Fitting a nanobody to Ppd6

How do you cover a surface that is both greasy and charged? This site on the bacterial protein Ppd6 combines hydrophobic side chains, charged helix residues and an exposed strand, and a binder must replace the water it strips from the polar groups with partners of its own. Every structure and outcome here is computed, and none has been tested at the bench.

Here is the target: MDLTDQRVVFTGTLQQMTRTQAIGLVHSLNGHCQSSVTSKTNFLVCGQYSKSLFDDSLYTKKEQTARDLIALGHEITILSEVEFYALISQQLKEWQRYL

And here is our starting nanobody: QVQLQESGGGLVQAGGSLRLSCAASGGTLGRALAAWFRQAPGKAREFAAGIRPFTGATDYEDSVKGRFTISRDNAKNTMYLQMNSLKPEDTAVYYCAANLITAGVKLSEEEKYSYWGKGTQVTVSS

A model of the two together, with the target as the first chain:
Amino acid sequence: MDLTDQRVVFTGTLQQMTRTQAIGLVHSLNGHCQSSVTSKTNFLVCGQYSKSLFDDSLYTKKEQTARDLIALGHEITILSEVEFYALISQQLKEWQRYL
Amino acid sequence: QVQLQESGGGLVQAGGSLRLSCAASGGTLGRALAAWFRQAPGKAREFAAGIRPFTGATDYEDSVKGRFTISRDNAKNTMYLQMNSLKPEDTAVYYCAANLITAGVKLSEEEKYSYWGKGTQVTVSS
């Protein structure tokens, strides 16, 4: 299980890095980033999402789209930031094993 | 569509051990929240044990802590529940469940799980 050839979308604000850094990290691990969720998306990584006085939505638009696609039977995984880093750590560990 | 199939249930004497398996097809279990729920006769279905994708963080219902161990073998696309020191009150139908939405979801939230097996009977005699 790794990011190789996986399509990744980010939503919300990551605590440990910028969006640009996260995109670069996905690319370095042979994954692909998308700007929007599609039926081909494999992972949605959720950072922090702040509600406003005028928008009390439980989820971002990207997250809602992913949830709708999952309900239709698409295999999209919605991850926390911590789980994103755990996936990366696992992939780097596997790379280390093959050297 | 993810399909889940339990196996390994049966009759066992109190104090005994049993290992349940949940094999997944049509999807990747290693990407999901995965959990075991159980339903004793005449009772509501309740959380027993769960495991998060990637981090491997686990949670257990209090009455099974120290006796039950959940694990996952990603190469076999299979989740396990090792049940030791079994008691008559552990008698139930055991269901495996999975959820692809992991962010902001507790392992014990039964209503969040989208994929369910048909269950396997575990009977613990005194």

Numbering runs sequentially along each chain, without an antibody scheme. The binder's CDR1 lies by target M1, CDR2 meets the helix carrying target E83, and CDR3 follows the strand around target I78. Each round makes one swap in the current lead, the best design so far.

We begin with T102Y in CDR3, and the predicted result is a setback. Threonine hydrogen-bonds to the target's I78 backbone and to E83, while the tyrosine variant has no reliable pose. The ring is probably too large for a position so close to the strand.

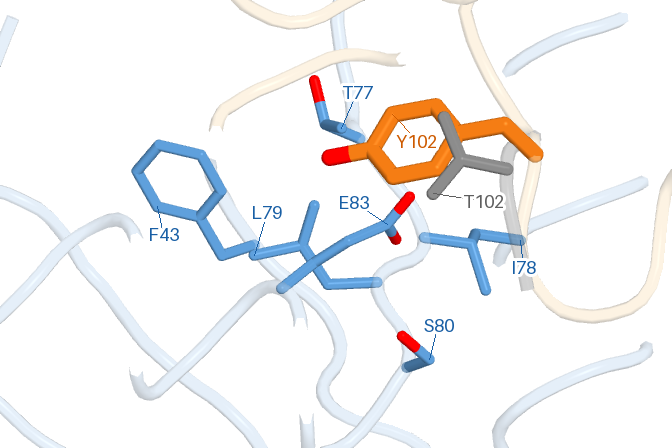
T102Y overlaid on the earlier pose near target I78 and E83, with the old side chain gray, the new one orange and target residues blue. Each close-up shows one of several predicted models, with close polar atoms joined by dashes; the discussion ignores those that don't recur across predictions.

With I101T, next door, binding is expected to fall below the current lead. Isoleucine packs against target R67, I70 and I78, and with threonine the model cannot place the binder confidently. Losing carbon surface and adding a hydroxyl likely suits this greasy patch poorly.

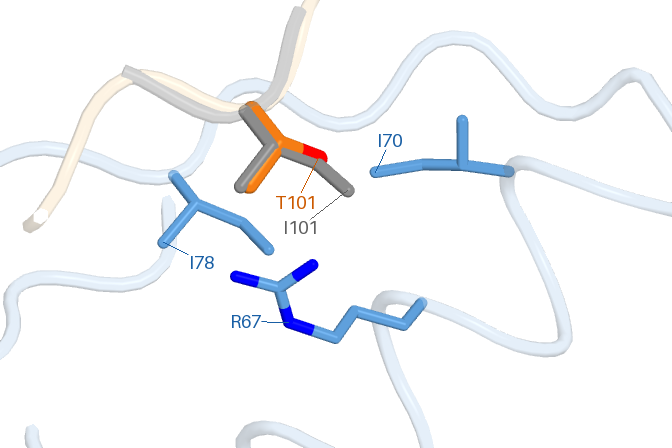
I101T with target R67, I70 and I78.

In CDR2, R52W gives a looser modelled grip. Arginine forms a salt bridge with target E83, which neutral tryptophan cannot do. The variant's pose is uncertain, so either lost charge or added bulk could be responsible.

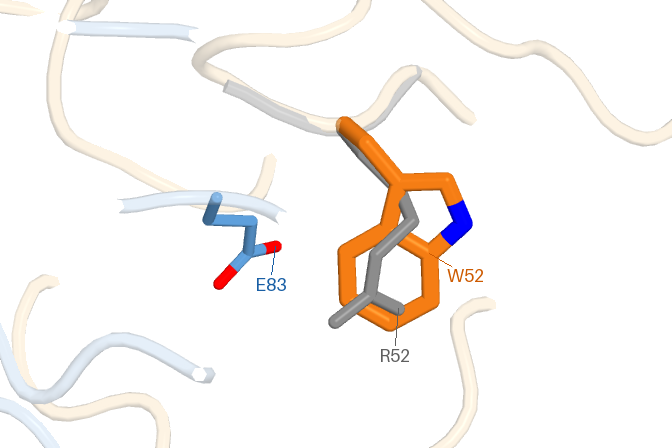
R52W overlaid on the earlier pose, with target E83.

Back in CDR3, A103I costs predicted affinity. Alanine makes a backbone hydrogen bond with target I78 and nestles against I78, L79 and S80. Isoleucine yields no convincing complex, perhaps because its branched side chain crowds the strand.

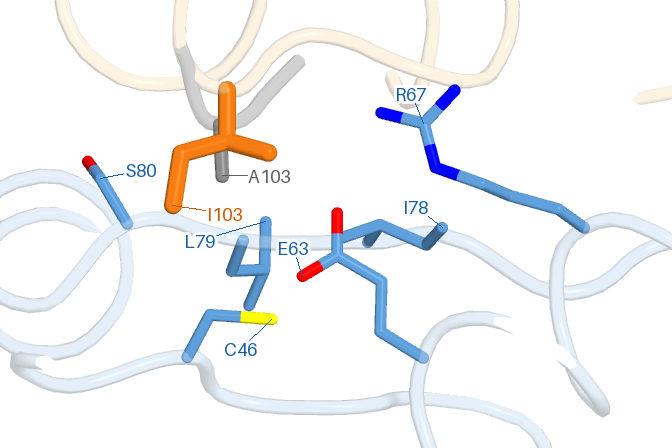
A103I with target C46, I78, L79 and S80.

For R52Y, the computed verdict is a setback. Tyrosine could in principle donate a hydrogen bond to target E83, but no dependable pose emerges. A hydroxyl seems a poor substitute for arginine's salt bridge.

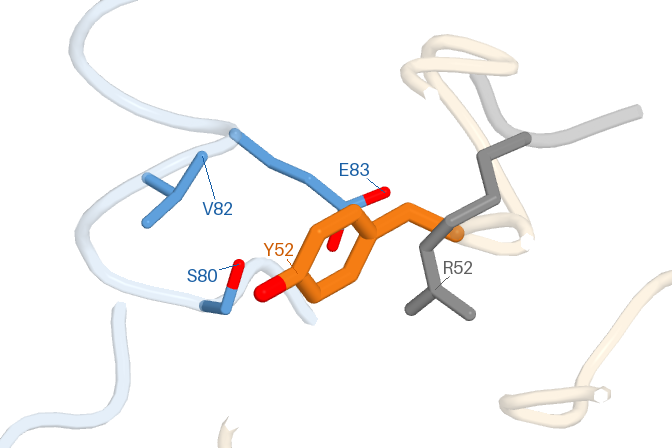
R52Y with target S80, V82 and E83.

With T102S, binding is expected to rise sharply. Serine keeps the backbone pairing with target I78 and the hydrogen bond to E83, though it gives up threonine's additional bond to the I78 backbone. Elsewhere, binder T55 now rests on target A86. Removing a methyl group may let the loops settle more comfortably, which would fit tyrosine's trouble here. This variant becomes the current lead.

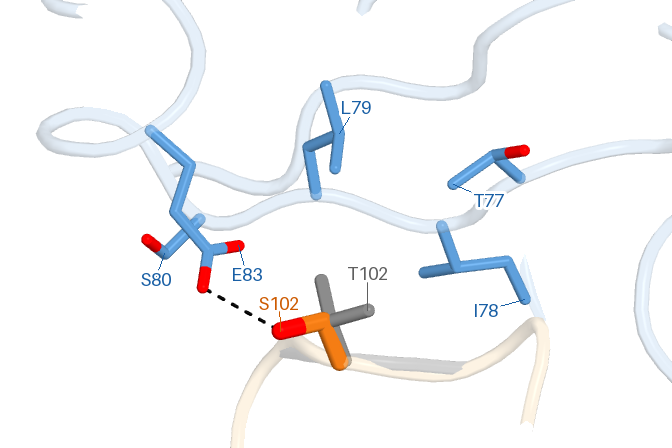
T102S with target T77, I78, L79, S80 and E83.

R52N leaves the modelled grip far looser. Asparagine is polar but short and uncharged, and the salt bridge to target E83 gives way to an unresolved pose. Large and small neutral replacements both suffer, suggesting that arginine's charge, and perhaps its reach, is what matters.

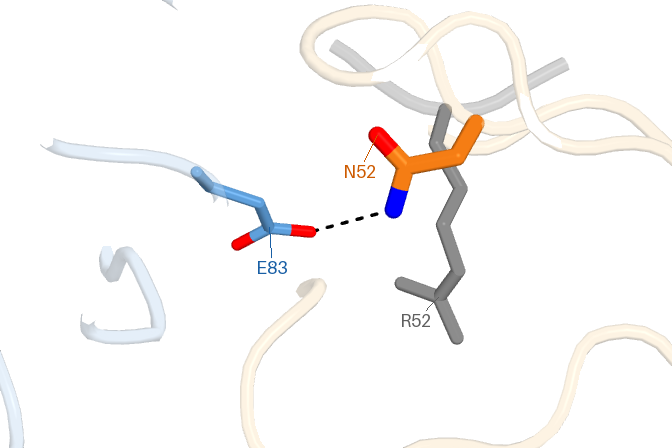
R52N with target E83.

Over in CDR1, G30L loses predicted affinity. Glycine only grazes target M1, whereas leucine packs against it. Binder R31 also gains a salt bridge to target E75, and binder T55 shifts from target A86 to V82. These contacts do not clearly explain the loss, though the loop may need glycine's flexibility.

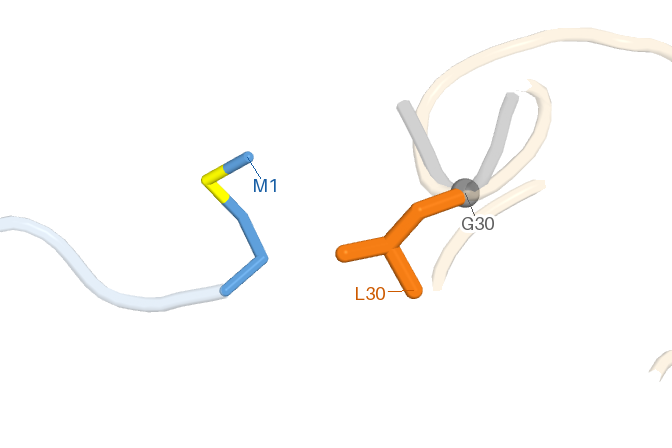
G30L with target M1.

F54V, in CDR2, comes out as a predicted setback. Phenylalanine spans target M1, F43, L79, A86 and L87. Valine adds a backbone hydrogen bond to Q90 but no longer reaches F43 or L79, and binder T55 loses its packing on target E83 and A86. The smaller side chain apparently underfills this hydrophobic hollow.

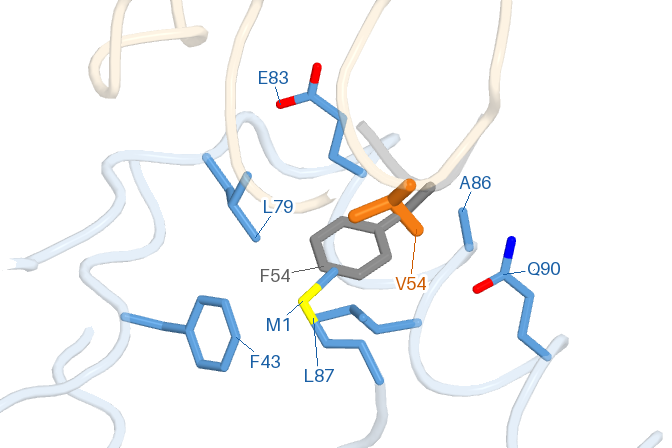
F54V with target M1, F43, L79, A86, L87 and Q90.

With F54K, binding is expected to drop steeply. The ring's broad packing is exchanged for a variant with no trustworthy pose. Lysine probably fills the hollow badly and also brings a charge that is costly to bury.

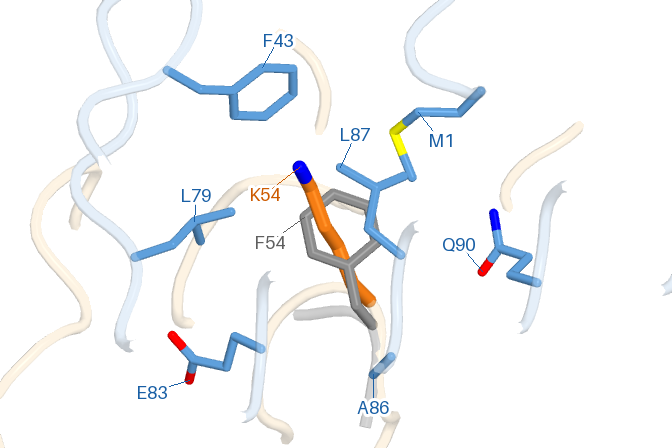
F54K overlaid on the earlier pose, with target M1, F43, L79, A86 and L87.

A103S makes the modelled grip neither tighter nor looser. Like alanine in the current lead, serine touches target C46, I78, L79 and S80 and keeps the backbone bond to I78. Set beside isoleucine, this suggests that small size counts for more than polarity here. We keep alanine.

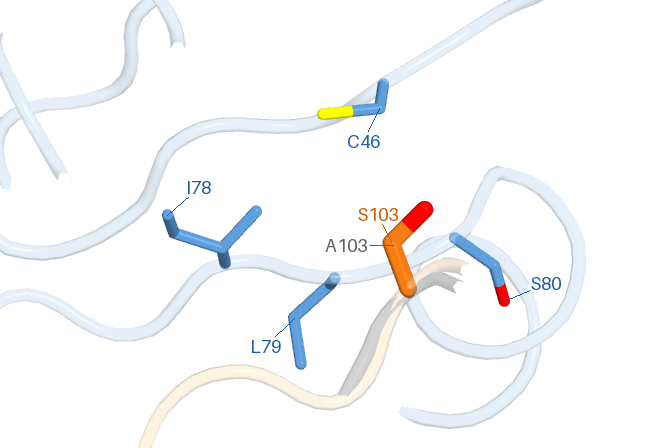
A103S with target C46, I78, L79 and S80.

With G27R in CDR1, predicted affinity is neither gained nor lost. Glycine brushes target E75, and arginine merely brushes M1. Target E75 loses a hydrogen bond with the backbone of binder T28 but gains one with that of binder Q1, plus a salt bridge with binder R31. Binder T55 also picks up target V82. The reshuffling seems to balance out, and glycine stays.

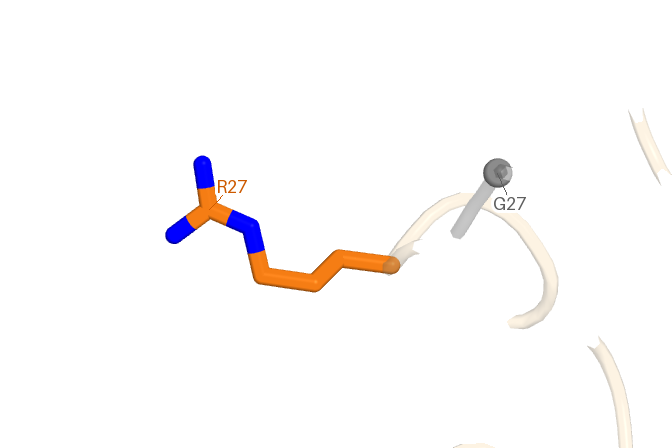
G27R, with the earlier binder overlaid on the new pose and no target residue near enough to draw.

For L100Y in CDR3, the computed result is an improvement. Leucine packs on target I70 and E75 and pairs its backbone with I78. Tyrosine retains only the backbone bond, so the contacts do not account for the gain. The swap joins T102S in the current lead.

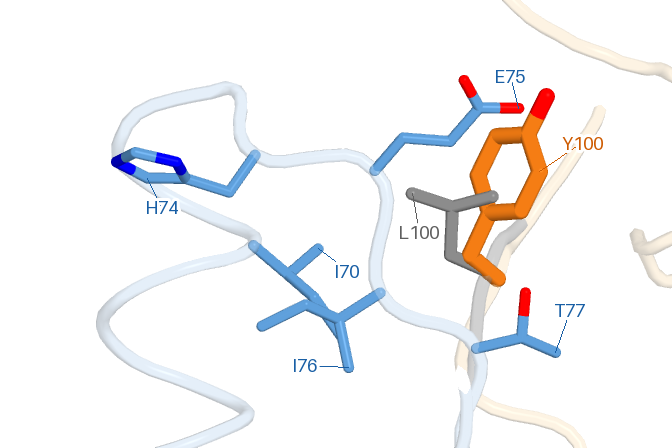
L100Y with target I70, H74, E75, I76 and T77.

When F54K is tried on this updated lead, binding is again expected to fall steeply. Phenylalanine still packs across the hollow from target M1 to L87, and lysine again leaves the placement in doubt. The change in CDR3 does not appear to ease the need for a hydrophobic side chain here.

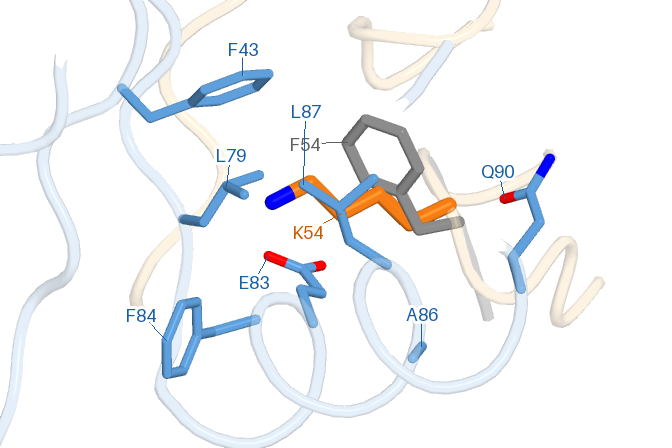
F54K overlaid on the earlier pose, with target F43, L79, A86 and L87.

S108D, farther along CDR3, tightens the modelled grip. Neither serine nor aspartate makes a lasting contact with the target. The effect may be indirect, through loop shape or overall charge, but the contacts cannot tell us. We carry it forward with T102S and L100Y.

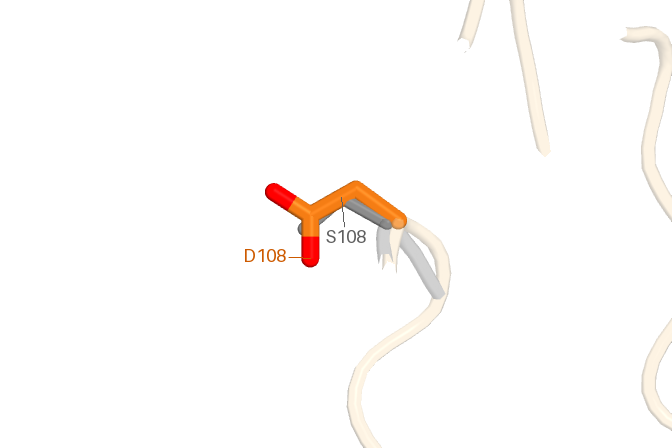
S108D, with no target residue near enough to draw.

G27A leaves predicted affinity about where it was. Alanine turns glycine's glancing touch on target E75 into real packing, without evident benefit. As with arginine, this edge position seems tolerant, and we retain glycine.

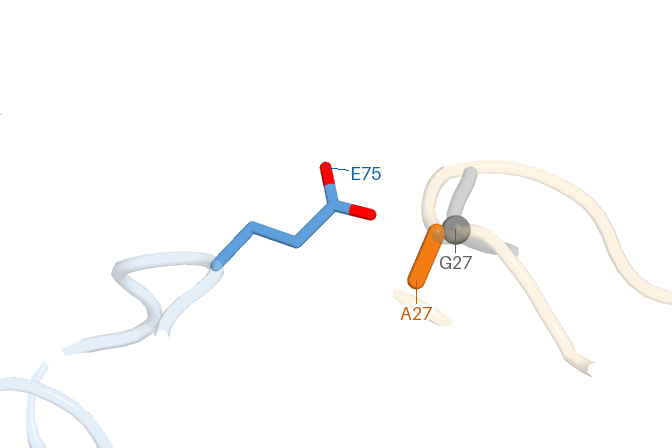
G27A with target E75.

The best design overall therefore carries L100Y, T102S and S108D. It has a confidently modelled interface and is predicted to bind far better than the start.

Its sequence is: QVQLQESGGGLVQAGGSLRLSCAASGGTLGRALAAWFRQAPGKAREFAAGIRPFTGATDYEDSVKGRFTISRDNAKNTMYLQMNSLKPEDTAVYYCAANYISAGVKLDEEEKYSYWGKGTQVTVSS

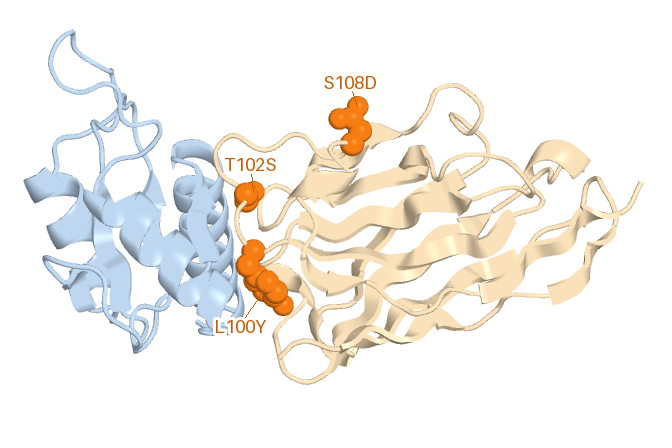
The final complex, with the target pale blue, the binder pale orange and side chains that differ from the start as orange spheres.

So what does this target want? The predictions favor a CDR3 whose backbone pairs with target I78 through binder positions 100, 102 and 103. They favor hydrophobic isoleucine at 101 against target R67, I70 and I78, a small hydroxyl-bearing serine at 102 bonding to target E83, and alanine or serine at 103. In CDR2, they favor arginine at 52 for the salt bridge to E83, and phenylalanine at 54 to fill the hollow formed by target M1, F43, L79, A86 and L87. Tyrosine at 100 and aspartate at 108 are favored too, for reasons the contacts leave open. Binder T28 and R31 cover target M1, though neither was varied.

The same predictions argue against bulk at binder positions 102 and 103, threonine at 101, neutral replacements at 52, a smaller or charged side chain at 54, and leucine at 30. Extra contacts in CDR1 bring no expected gain, so they should not be taken on their own as a sign of a better design.